# A nanobody against a plasmid maintenance system killer protein

The surface covered by this nanobody lay near the C-terminus of a bacterial plasmid maintenance system killer protein. It comprised an acidic loop, a stretch containing phenylalanine and proline, and a short helical segment. Every structure and binding effect described here was predicted by computation, not measured.

Target sequence: MELVYASKKVEEQCTDLKAAKKLFAGSSKLAVSLIARVNALEQAVVLKDIVVQRQFHFHKLLNKNGKNLDGLFAIDVKARQDPWRIILRPLDEDNEQFKPCNIDEIAGIVEIVRIEEVSRHYE

Starting nanobody: EVQLVESGGGLVQPGRSLTLSCAASGFTSGIRLAGWYRQAPGKQRELVAAIYKTKTAYADSVKGRFTISRDNAKNSIYLQMNSLRPEDTALYYCAAWFVGLDDYYYWGQGTQVTVSS

Backbone model:
């Protein structure tokens, strides 16, 4: 899939091993896993190729604390017990959020994903 | 109020073709997301094809044989079904989201497709 990044910082964290290690306080296991997961997103043809893979634990983010998380999804950086997630926004052919953003209907259509952040604050 | 009406189902021999149509009636402002679903007896409903703007996707079992399309001027959605097989036998439903109606799919009542010798 085409990957778009919310910021240059997020792009560096997802593409440069040193920046990934810095994010994870020196953890090489998390950093290597992040880079591998980002490569898998890039190699996928459509988002469905990720959704069906159980190790990613692809799931919708629910609104919390007045924060609108509509259109946001997460996959695990490494393991389900690990709190780190890659936060994703599916985009349509015009680089806009899907309306509706119902993954069961659109997963086979999604060719563009924005990586919003890598975070442990969404679980 | 919006209603979806499917047509074009029937009994056909294996290897033949059918075109399903789904027409929207009532007030509509355009189709945003549409799909065809099917349900065989004793099975769960499955997505067959979806269309959003110019992009389409298909279930693996129908890829290369079925084509979803739409005519925005007629507020209609089509499913061209080629090289039909007995396992395609099901009740086929259309479903759609319309511009300005973001919280709800509208569903048709279904049209039966039976593929048998």
């Amino acid at each position: 899939m085409e990957l778009v990044y919310a910021s240059k910082k997020v792009e560096e964290q997802c593409t440069d091993l040193k920046a990934a290690k810095k994010l994870f306080a020196g953890s090489s296991k998390l950093a290597v896993s992040l880079i591998a997961r980002v490569n898998a997103l890039e190699q996928a043809v459509v988002l469905k190729d990720i959704v069906v893979q159980r190790q990613f634990h692809f799931h919708k983010l629910l609104n919390k604390n007045g924060k609108n998380l509509d259109g946001l999804f997460a996959i695990d950086v490494k393991a389900r017990q690990d709190p780190w997630r890659i936060i994703l926004r599916p985009l349509d052919e015009d680089n806009e959020q899907f309306k509706p953003c119902n993954i069961d209907e659109i997963a086979g259509i999604v060719e563009i994903v924005r990586i919003e952040e890598v975070s442990r604050h969404y679980e | 109020e919006v209603q979806l009406v499917e047509s074009g189902g029937g009994l056909v021999q294996p290897g033949r073709s059918l075109t399903l149509s789904c027409a929207a009636s009532g007030f509509t402002s355009g189709i945003r997301l549409a799909g065809w679903y099917r349900q065989a007896p004793g099975k769960q409903r499955e997505l067959v094809a979806a269309i959003y703007k110019t992009k389409t996707a298909y279930a693996d079992s129908v890829k290369g044989r079925f084509t979803i399309s739409r005519d925005n001027a007629k507020n209609s959605i089509y499913l061209q079904m080629n090289s039909l097989r007995p396992e395609d036998t099901a009740l086929y439903y259309c479903a759609a989201w319309f511009v300005g109606l973001d919280d709800y799919y509208y569903w048709g009542q279904g049209t039966q497709v039976t593929v048998s010798s």

Numbering is sequential along each chain and follows no antibody scheme. In the starting model, CDR2 lay along target Asp92 to Lys99 and reached Gly108, Ile109 and Glu111. CDR1 and CDR3 met target Pro100 and Glu105, and framework Tyr37 hydrogen-bonded to that glutamate. Each mutant was made from the best design so far, called the parent.

## CDR2 and CDR3, from the acidic loop to the helix

In K53Y+T54S+W97N+D102I, the replaced Lys53 had formed salt bridges with target Asp92, Asp94 and Glu96. Binder Thr54 had hydrogen-bonded to target Glu93, Trp97 had rested on target Pro100, and Asp102 had no lasting partner. With these substitutions, the binder ended up with far worse predicted binding. It could not be placed reliably. Losing the lysine's charge was a plausible cause, though not an isolated one.

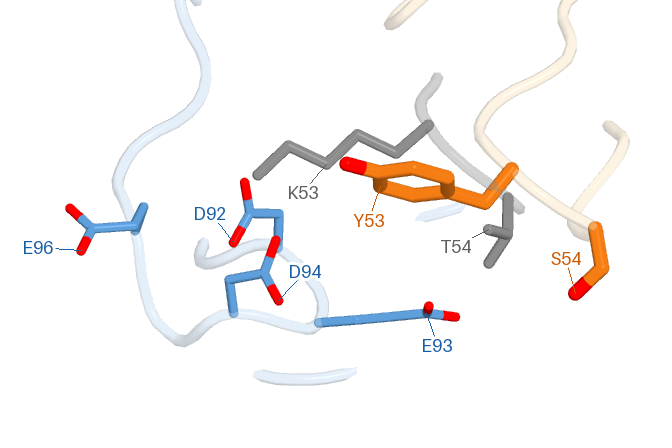
K53Y and T54S are shown by target Asp92, Glu93, Asp94 and Glu96, with old side chains gray, new ones orange and target residues blue. Throughout, dashed lines are the polar contacts of just the one model drawn; the text goes by what most predictions agree on, which may be fewer bonds.

T54H+K55N+Y105R changed Thr54 at target Glu93, Lys55, which had paired with target Glu111, and Tyr105, which had leaned on target Glu105. When the binder carried this set, its predicted affinity fell. No dependable arrangement emerged, and the new arginine apparently could not offset the removal of CDR2's polar contacts.

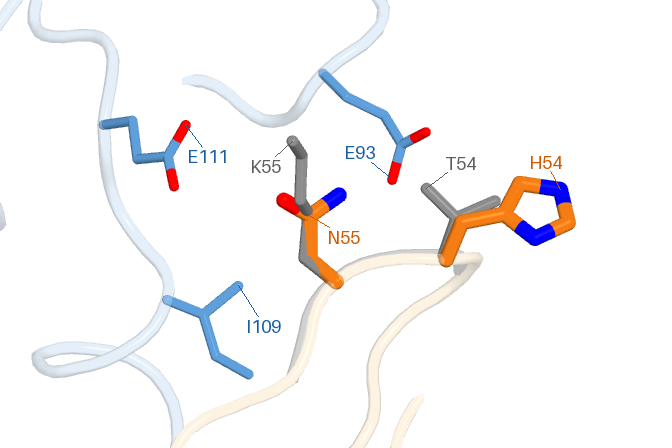
K55N and T54H are overlaid on the parent's pose near target Glu93, Ile109 and Glu111.

T54R+A57I+W97S altered the binder's contacts with target Glu93, Gly108 and Pro100, respectively. On evaluation, it was predicted to bind more weakly than the parent. Arg54 formed salt bridges to target Glu93 and Asp94, and Ser97 still met Pro100, but Ile57 only grazed the helix. Binder Lys53 and Lys55 stopped packing against target Glu93, suggesting that the new ion pairs came with a poorer overall fit.

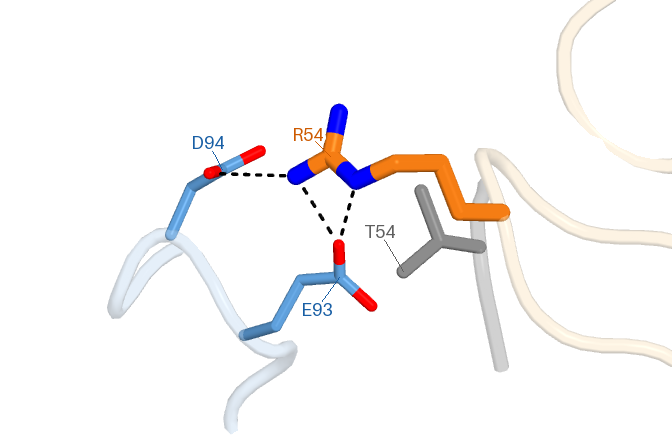
T54R is shown beside target Glu93 and Asp94.

T54R+A57F+W97I+Y105T changed those same contacts and removed the tyrosine lying against target Glu105. As for this mutant, modelled binding came out much worse. Its position was uncertain, but a phenyl ring may have been too bulky where alanine had met target Gly108, while CDR3 lost aromatic surface.

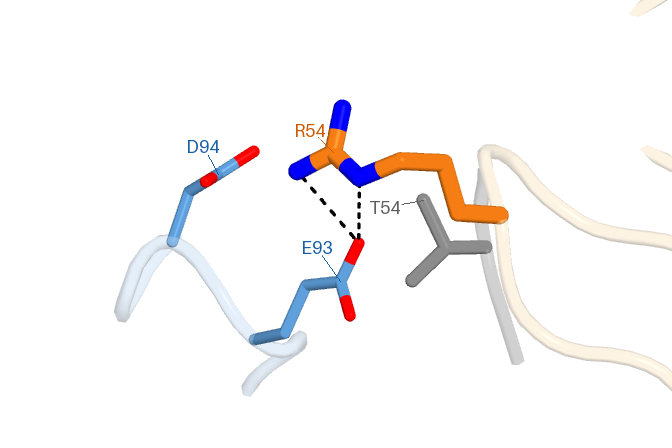
The T54R substitution of this mutant is drawn with target Glu93 and Asp94.

## CDR1 and CDR2 around target Phe98 to Pro100

L33F+Y52R+K55G+Y105R reached the middle of the site. Leu33 had nestled among target Pro100, Glu105 and Ile106, while Tyr52 had touched target Asp92, Phe98 and Ile109 and hydrogen-bonded to the Lys99 backbone. With these replaced along with binder Lys55 and Tyr105, expected affinity dropped sharply. No credible complex formed in the model, perhaps because central packing and a salt bridge were disturbed together.

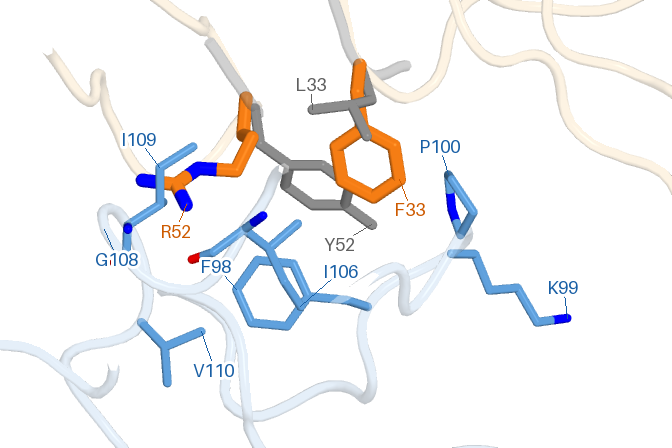
Y52R and L33F are superimposed on the parent's pose among target Phe98, Lys99, Pro100, Ile106 and Ile109.

R32D reversed the charge of a CDR1 residue that had only brushed target Lys99. This mutant was computed to bind far more weakly than the parent and had no well-defined placement. So slight a contact did not explain the loss. Longer-range repulsion between the aspartate and this acidic face was a reasonable inference.

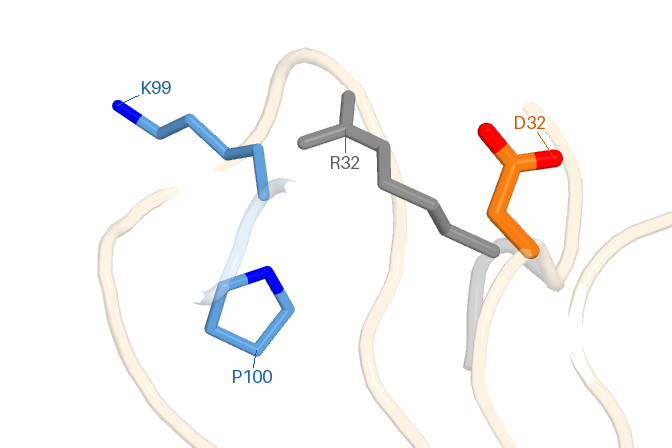
R32D is shown near target Lys99 and Pro100.

R32G+T54S+A57S+W97Y removed that arginine and made conservative changes opposite target Glu93, Gly108 and Pro100. The binder ended up worse in predicted binding. Ser54 kept the hydrogen bonds, and Ser57 and Tyr97 kept their partners, but Gly32 had none. Binder Leu33 left target Pro100 and binder Tyr52 lost its backbone hydrogen bond, possibly because glycine loosened CDR1.

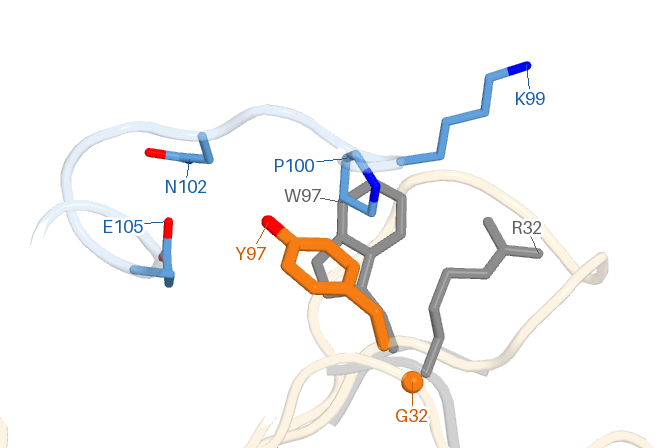
W97Y and R32G appear with target Lys99, Pro100, Asn102 and Glu105.

R32S+L33I+T54Q changed the arginine near target Lys99, the leucine on Pro100 and Ile106, and the threonine at Glu93. Once the binder carried them, its computed affinity fell steeply. There was no trustworthy geometry to inspect, though isoleucine branches closer to the backbone than leucine and may have fitted poorly.

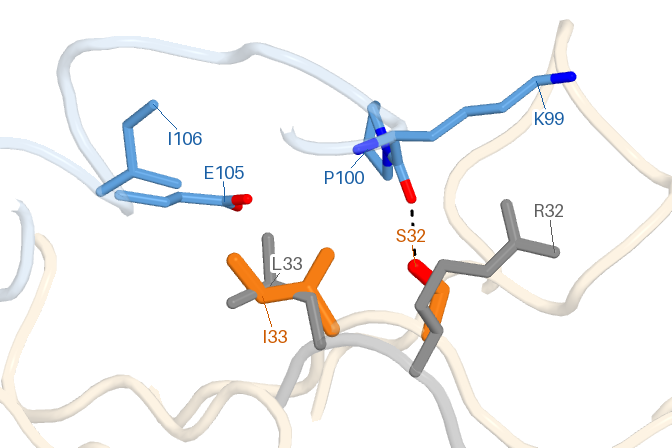
L33I and R32S are drawn against target Lys99, Pro100, Glu105 and Ile106.

L33D+Y52L+K55G+D102T replaced the binder's partners for target Pro100, Phe98 and Glu111, plus an unengaged CDR3 aspartate. Evaluation put its predicted binding far below the parent's, with no settled pose. A carboxylate at position 33 would probably have been unwelcome between hydrophobic side chains and target Glu105.

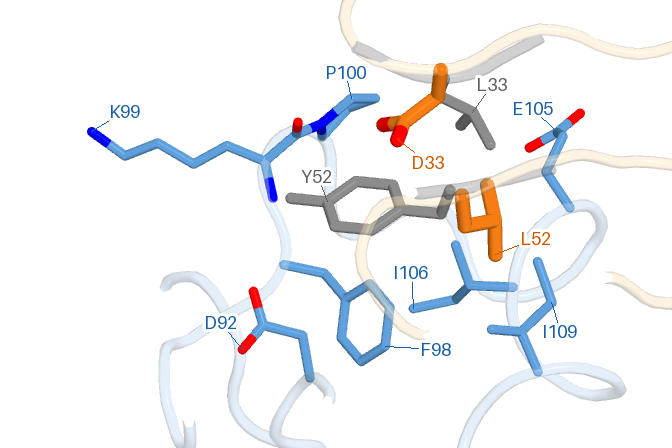
Y52L and L33D are laid onto the parent's pose by target Phe98, Pro100, Glu105 and Ile106.

R32S+Y52W+A57W shortened the residue near target Lys99 and enlarged those against Phe98 and Gly108. Here the binder ended up with much poorer modelled binding. Its orientation was unresolved, so crowding by the indole rings remained only a likely explanation.

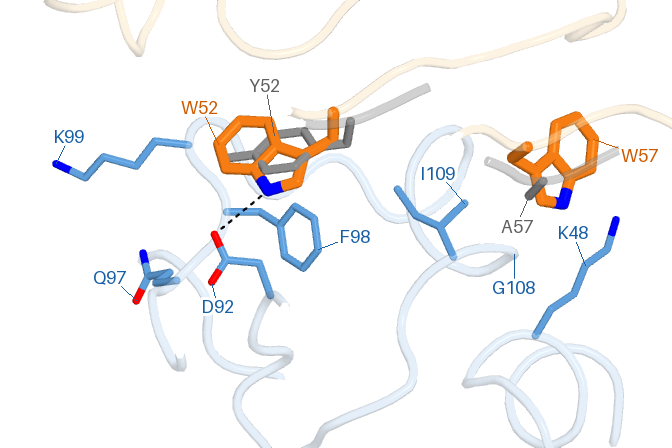
Y52W and A57W are shown with target Lys48, Asp92, Phe98, Gly108 and Ile109.

R32Y+Y52H+K53Y+T56F changed the tyrosine on target Phe98, the lysine at the acidic loop, and the peripheral Arg32 and Thr56, the latter of which had skimmed target Gly108 and Ile109. With this combination, predicted affinity fell a long way. No reliable contacts could be read, but the loss again fitted a need for charge at binder position 53.

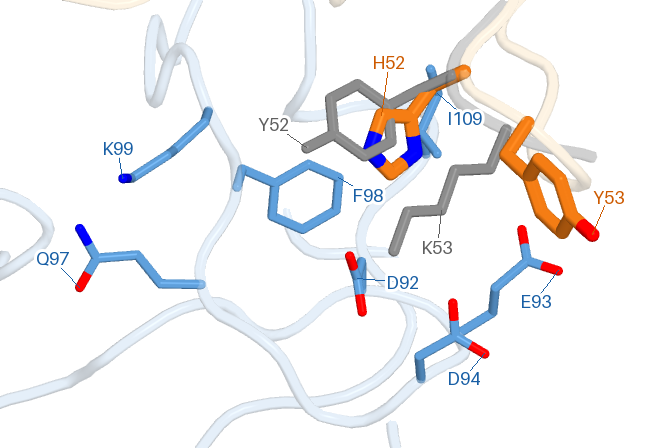
Y52H and K53Y are overlaid on the parent's pose near target Asp92, Glu93, Asp94 and Phe98.

## The helix and neighboring loops

Y105Q exchanged the CDR3 ring lying against target Glu105 for an amide. Once evaluated, this mutant was predicted to bind far more strongly than the parent, and it became the new parent. Gln105 hydrogen-bonded to the glutamate, and binder Trp97 now did too. The carboxylate was probably better served by well-placed donors than by an adjacent ring.

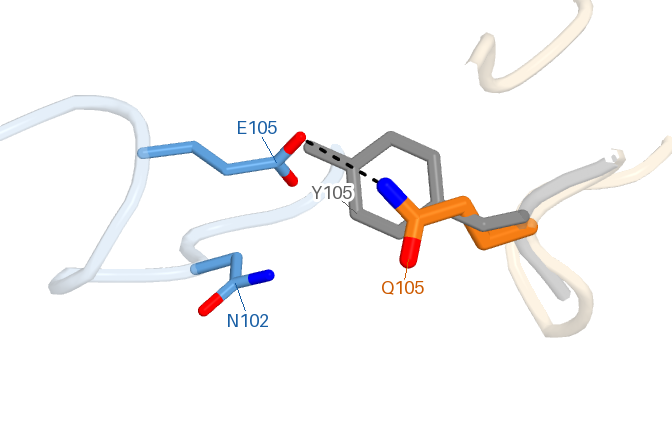
Y105Q is shown beside target Asn102 and Glu105.

R32N+L33I+Y52W+K53R changed Arg32, which in this parent hydrogen-bonded to the target Lys99 backbone, and the residues on target Pro100, Phe98 and the acidic loop. The binder ended up far worse in computed binding. It moved to another surface, with Asn32 at target Ala36 and Asn39, Ile33 and Trp52 at target Ile35, and Arg53 paired with target Glu42. The move suggested that even chemically similar replacements could together spoil the original fit.

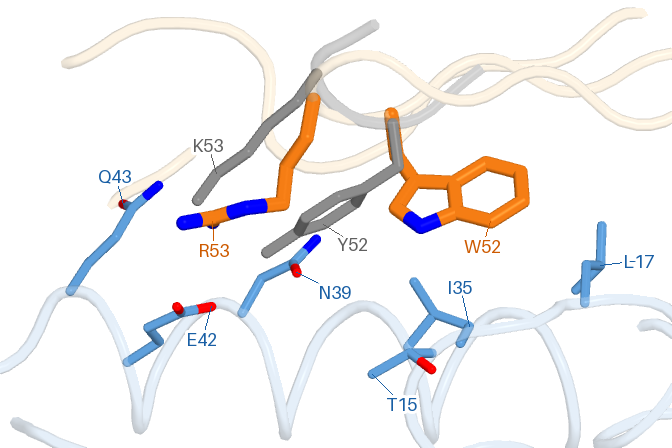
Y52W and K53R are shown near target Leu17, Ile35, Asn39 and Glu42, with the parent laid onto the mutant's pose.

A57S+V99E+L101D added a hydroxyl to the alanine against target Gly108 and Ile109 and made two noncontacting CDR3 residues acidic. When the binder carried these, its predicted affinity rose, and all three were kept. Ser57 lay against target Gly108, while Glu99 and Asp101 found no steady partners. The contacts did not explain the gain.

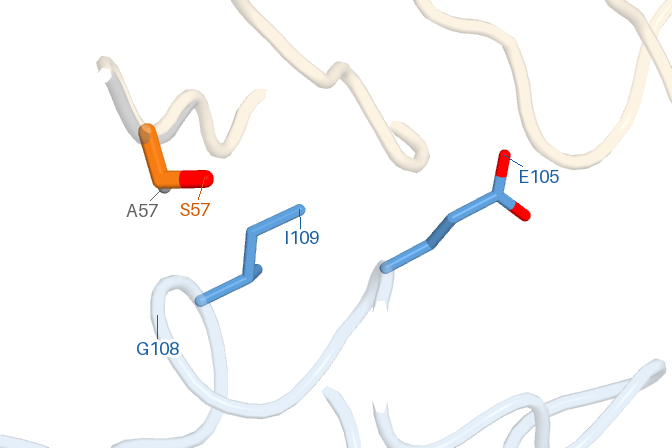
A57S is drawn with target Glu105, Gly108 and Ile109.

## CDR3 at target Pro100 and Glu105

W97Y+D101L+Q105Y restored the binder's earlier Leu101 and Tyr105 and replaced the tryptophan on target Pro100 and Asn102. Both Trp97 and Gln105 had hydrogen-bonded to target Glu105. This mutant was modelled as binding far more weakly than the parent. Tyr97 lay against target Lys99 and Pro100, Leu101 stayed free, and Tyr105 merely packed against the glutamate. The lost hydrogen bonds were the likeliest cause, mirroring Y105Q.

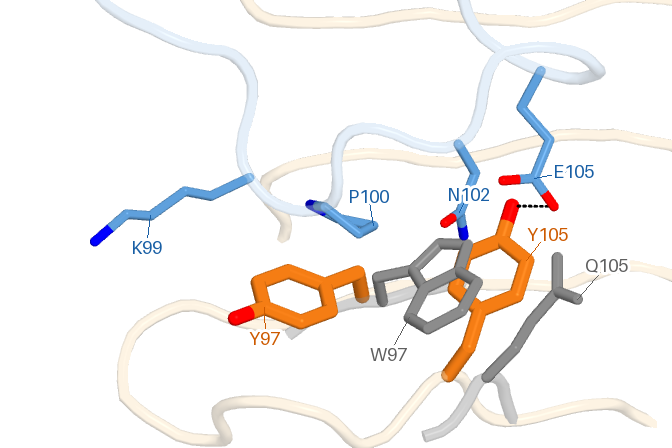
W97Y and Q105Y appear beside target Lys99, Pro100, Asn102 and Glu105.

R32A+W97Y+D102P+Y104K replaced that same tryptophan, the arginine lying on target Lys99, an aspartate skimming target Lys99 and Pro100, and a tyrosine without steady contacts. The binder ended up with better predicted binding, and this set was carried forward. Tyr97 stayed on target Pro100 and hydrogen-bonded to target Asn102, while binder Pro102 also settled against Pro100. Ala32 made only glancing contact and Lys104 none that lasted. Proline may have stiffened CDR3 while adding nonpolar contact, though no substitution was isolated.

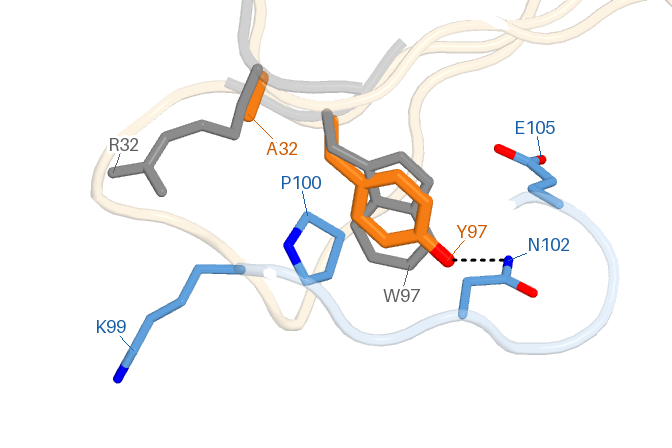
W97Y and R32A are shown with target Lys99, Pro100, Asn102 and Glu105.

## The center and rim of the site

A32Q+L33S+K55Y+P102F changed three binder residues around target Pro100 and the lysine paired with target Glu111. With these in place, expected affinity fell greatly. Gln32 hydrogen-bonded to the target Lys99 backbone, Tyr55 bonded to target Glu93, and Phe102 covered target Lys99 and Pro100. However, Ser33 scarcely reached the target, the salt bridge was gone, and binder Asp103 approached the like-charged target Asp70. The new hydrogen bonds apparently could not repay those costs.

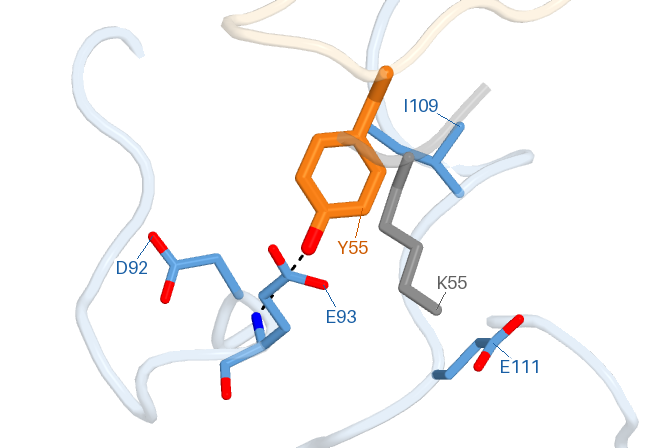
K55Y is drawn among target Asp92, Glu93, Ile109 and Glu111.

Y52L+S57G+Q105R replaced the tyrosine bonded to the target Lys99 backbone, the serine on Gly108 and the glutamine bonded to Glu105. On evaluation, predicted binding was far weaker than the parent's. Arg105 formed a salt bridge with target Glu105, but Leu52 retained only target Phe98 and Gly57 hardly met the helix. Binder Leu33 also slipped off target Pro100 and Ile106, so lost central packing probably outweighed the added charge pairing.

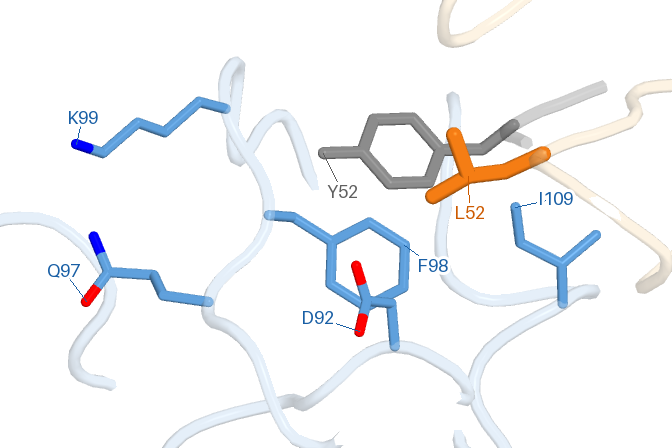
Y52L is shown by target Asp92, Gln97, Phe98, Lys99 and Ile109.

## The whole interface

The best design was R32A+A57S+W97Y+V99E+L101D+D102P+Y104K+Y105Q. It was predicted to bind far better than the starting nanobody, through a confidently modelled interface.

Final nanobody: EVQLVESGGGLVQPGRSLTLSCAASGFTSGIALAGWYRQAPGKQRELVAAIYKTKTSYADSVKGRFTISRDNAKNSIYLQMNSLRPEDTALYYCAAYFEGDPDKQYWGQGTQVTVSS

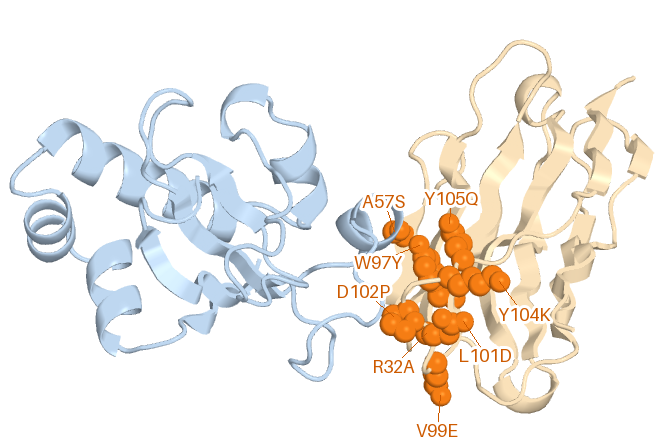
The final complex is shown with the target pale blue, the binder pale orange and side chains that differ from the start as orange spheres.

At the target's acidic loop and Glu111, the predictions favored binder Lys53 and Lys55, with a small hydrogen-bonding Thr54 between them. In the center they favored Leu33 against target Pro100 and Ile106, Tyr52 reaching target Phe98 and the Lys99 backbone, and alanine or serine at position 57 opposite target Gly108. These preferences were inferred from combined substitutions.

The clearest single gain came from a neutral donor, Gln105, at target Glu105, which framework Tyr37, Leu47 and Ala50 also contacted. Target Pro100 and Asn102 suited an aromatic residue at binder position 97, accompanied in the best design by binder Pro102.

The predictions argued against aspartate at binder position 32, although alanine was tolerated there, as were acids at the noncontacting positions 99 and 101. They also disfavored combinations that put bulk at position 57, removed the CDR2 lysines, or replaced Leu33 or Tyr52, even when new salt bridges or hydrogen bonds appeared in exchange.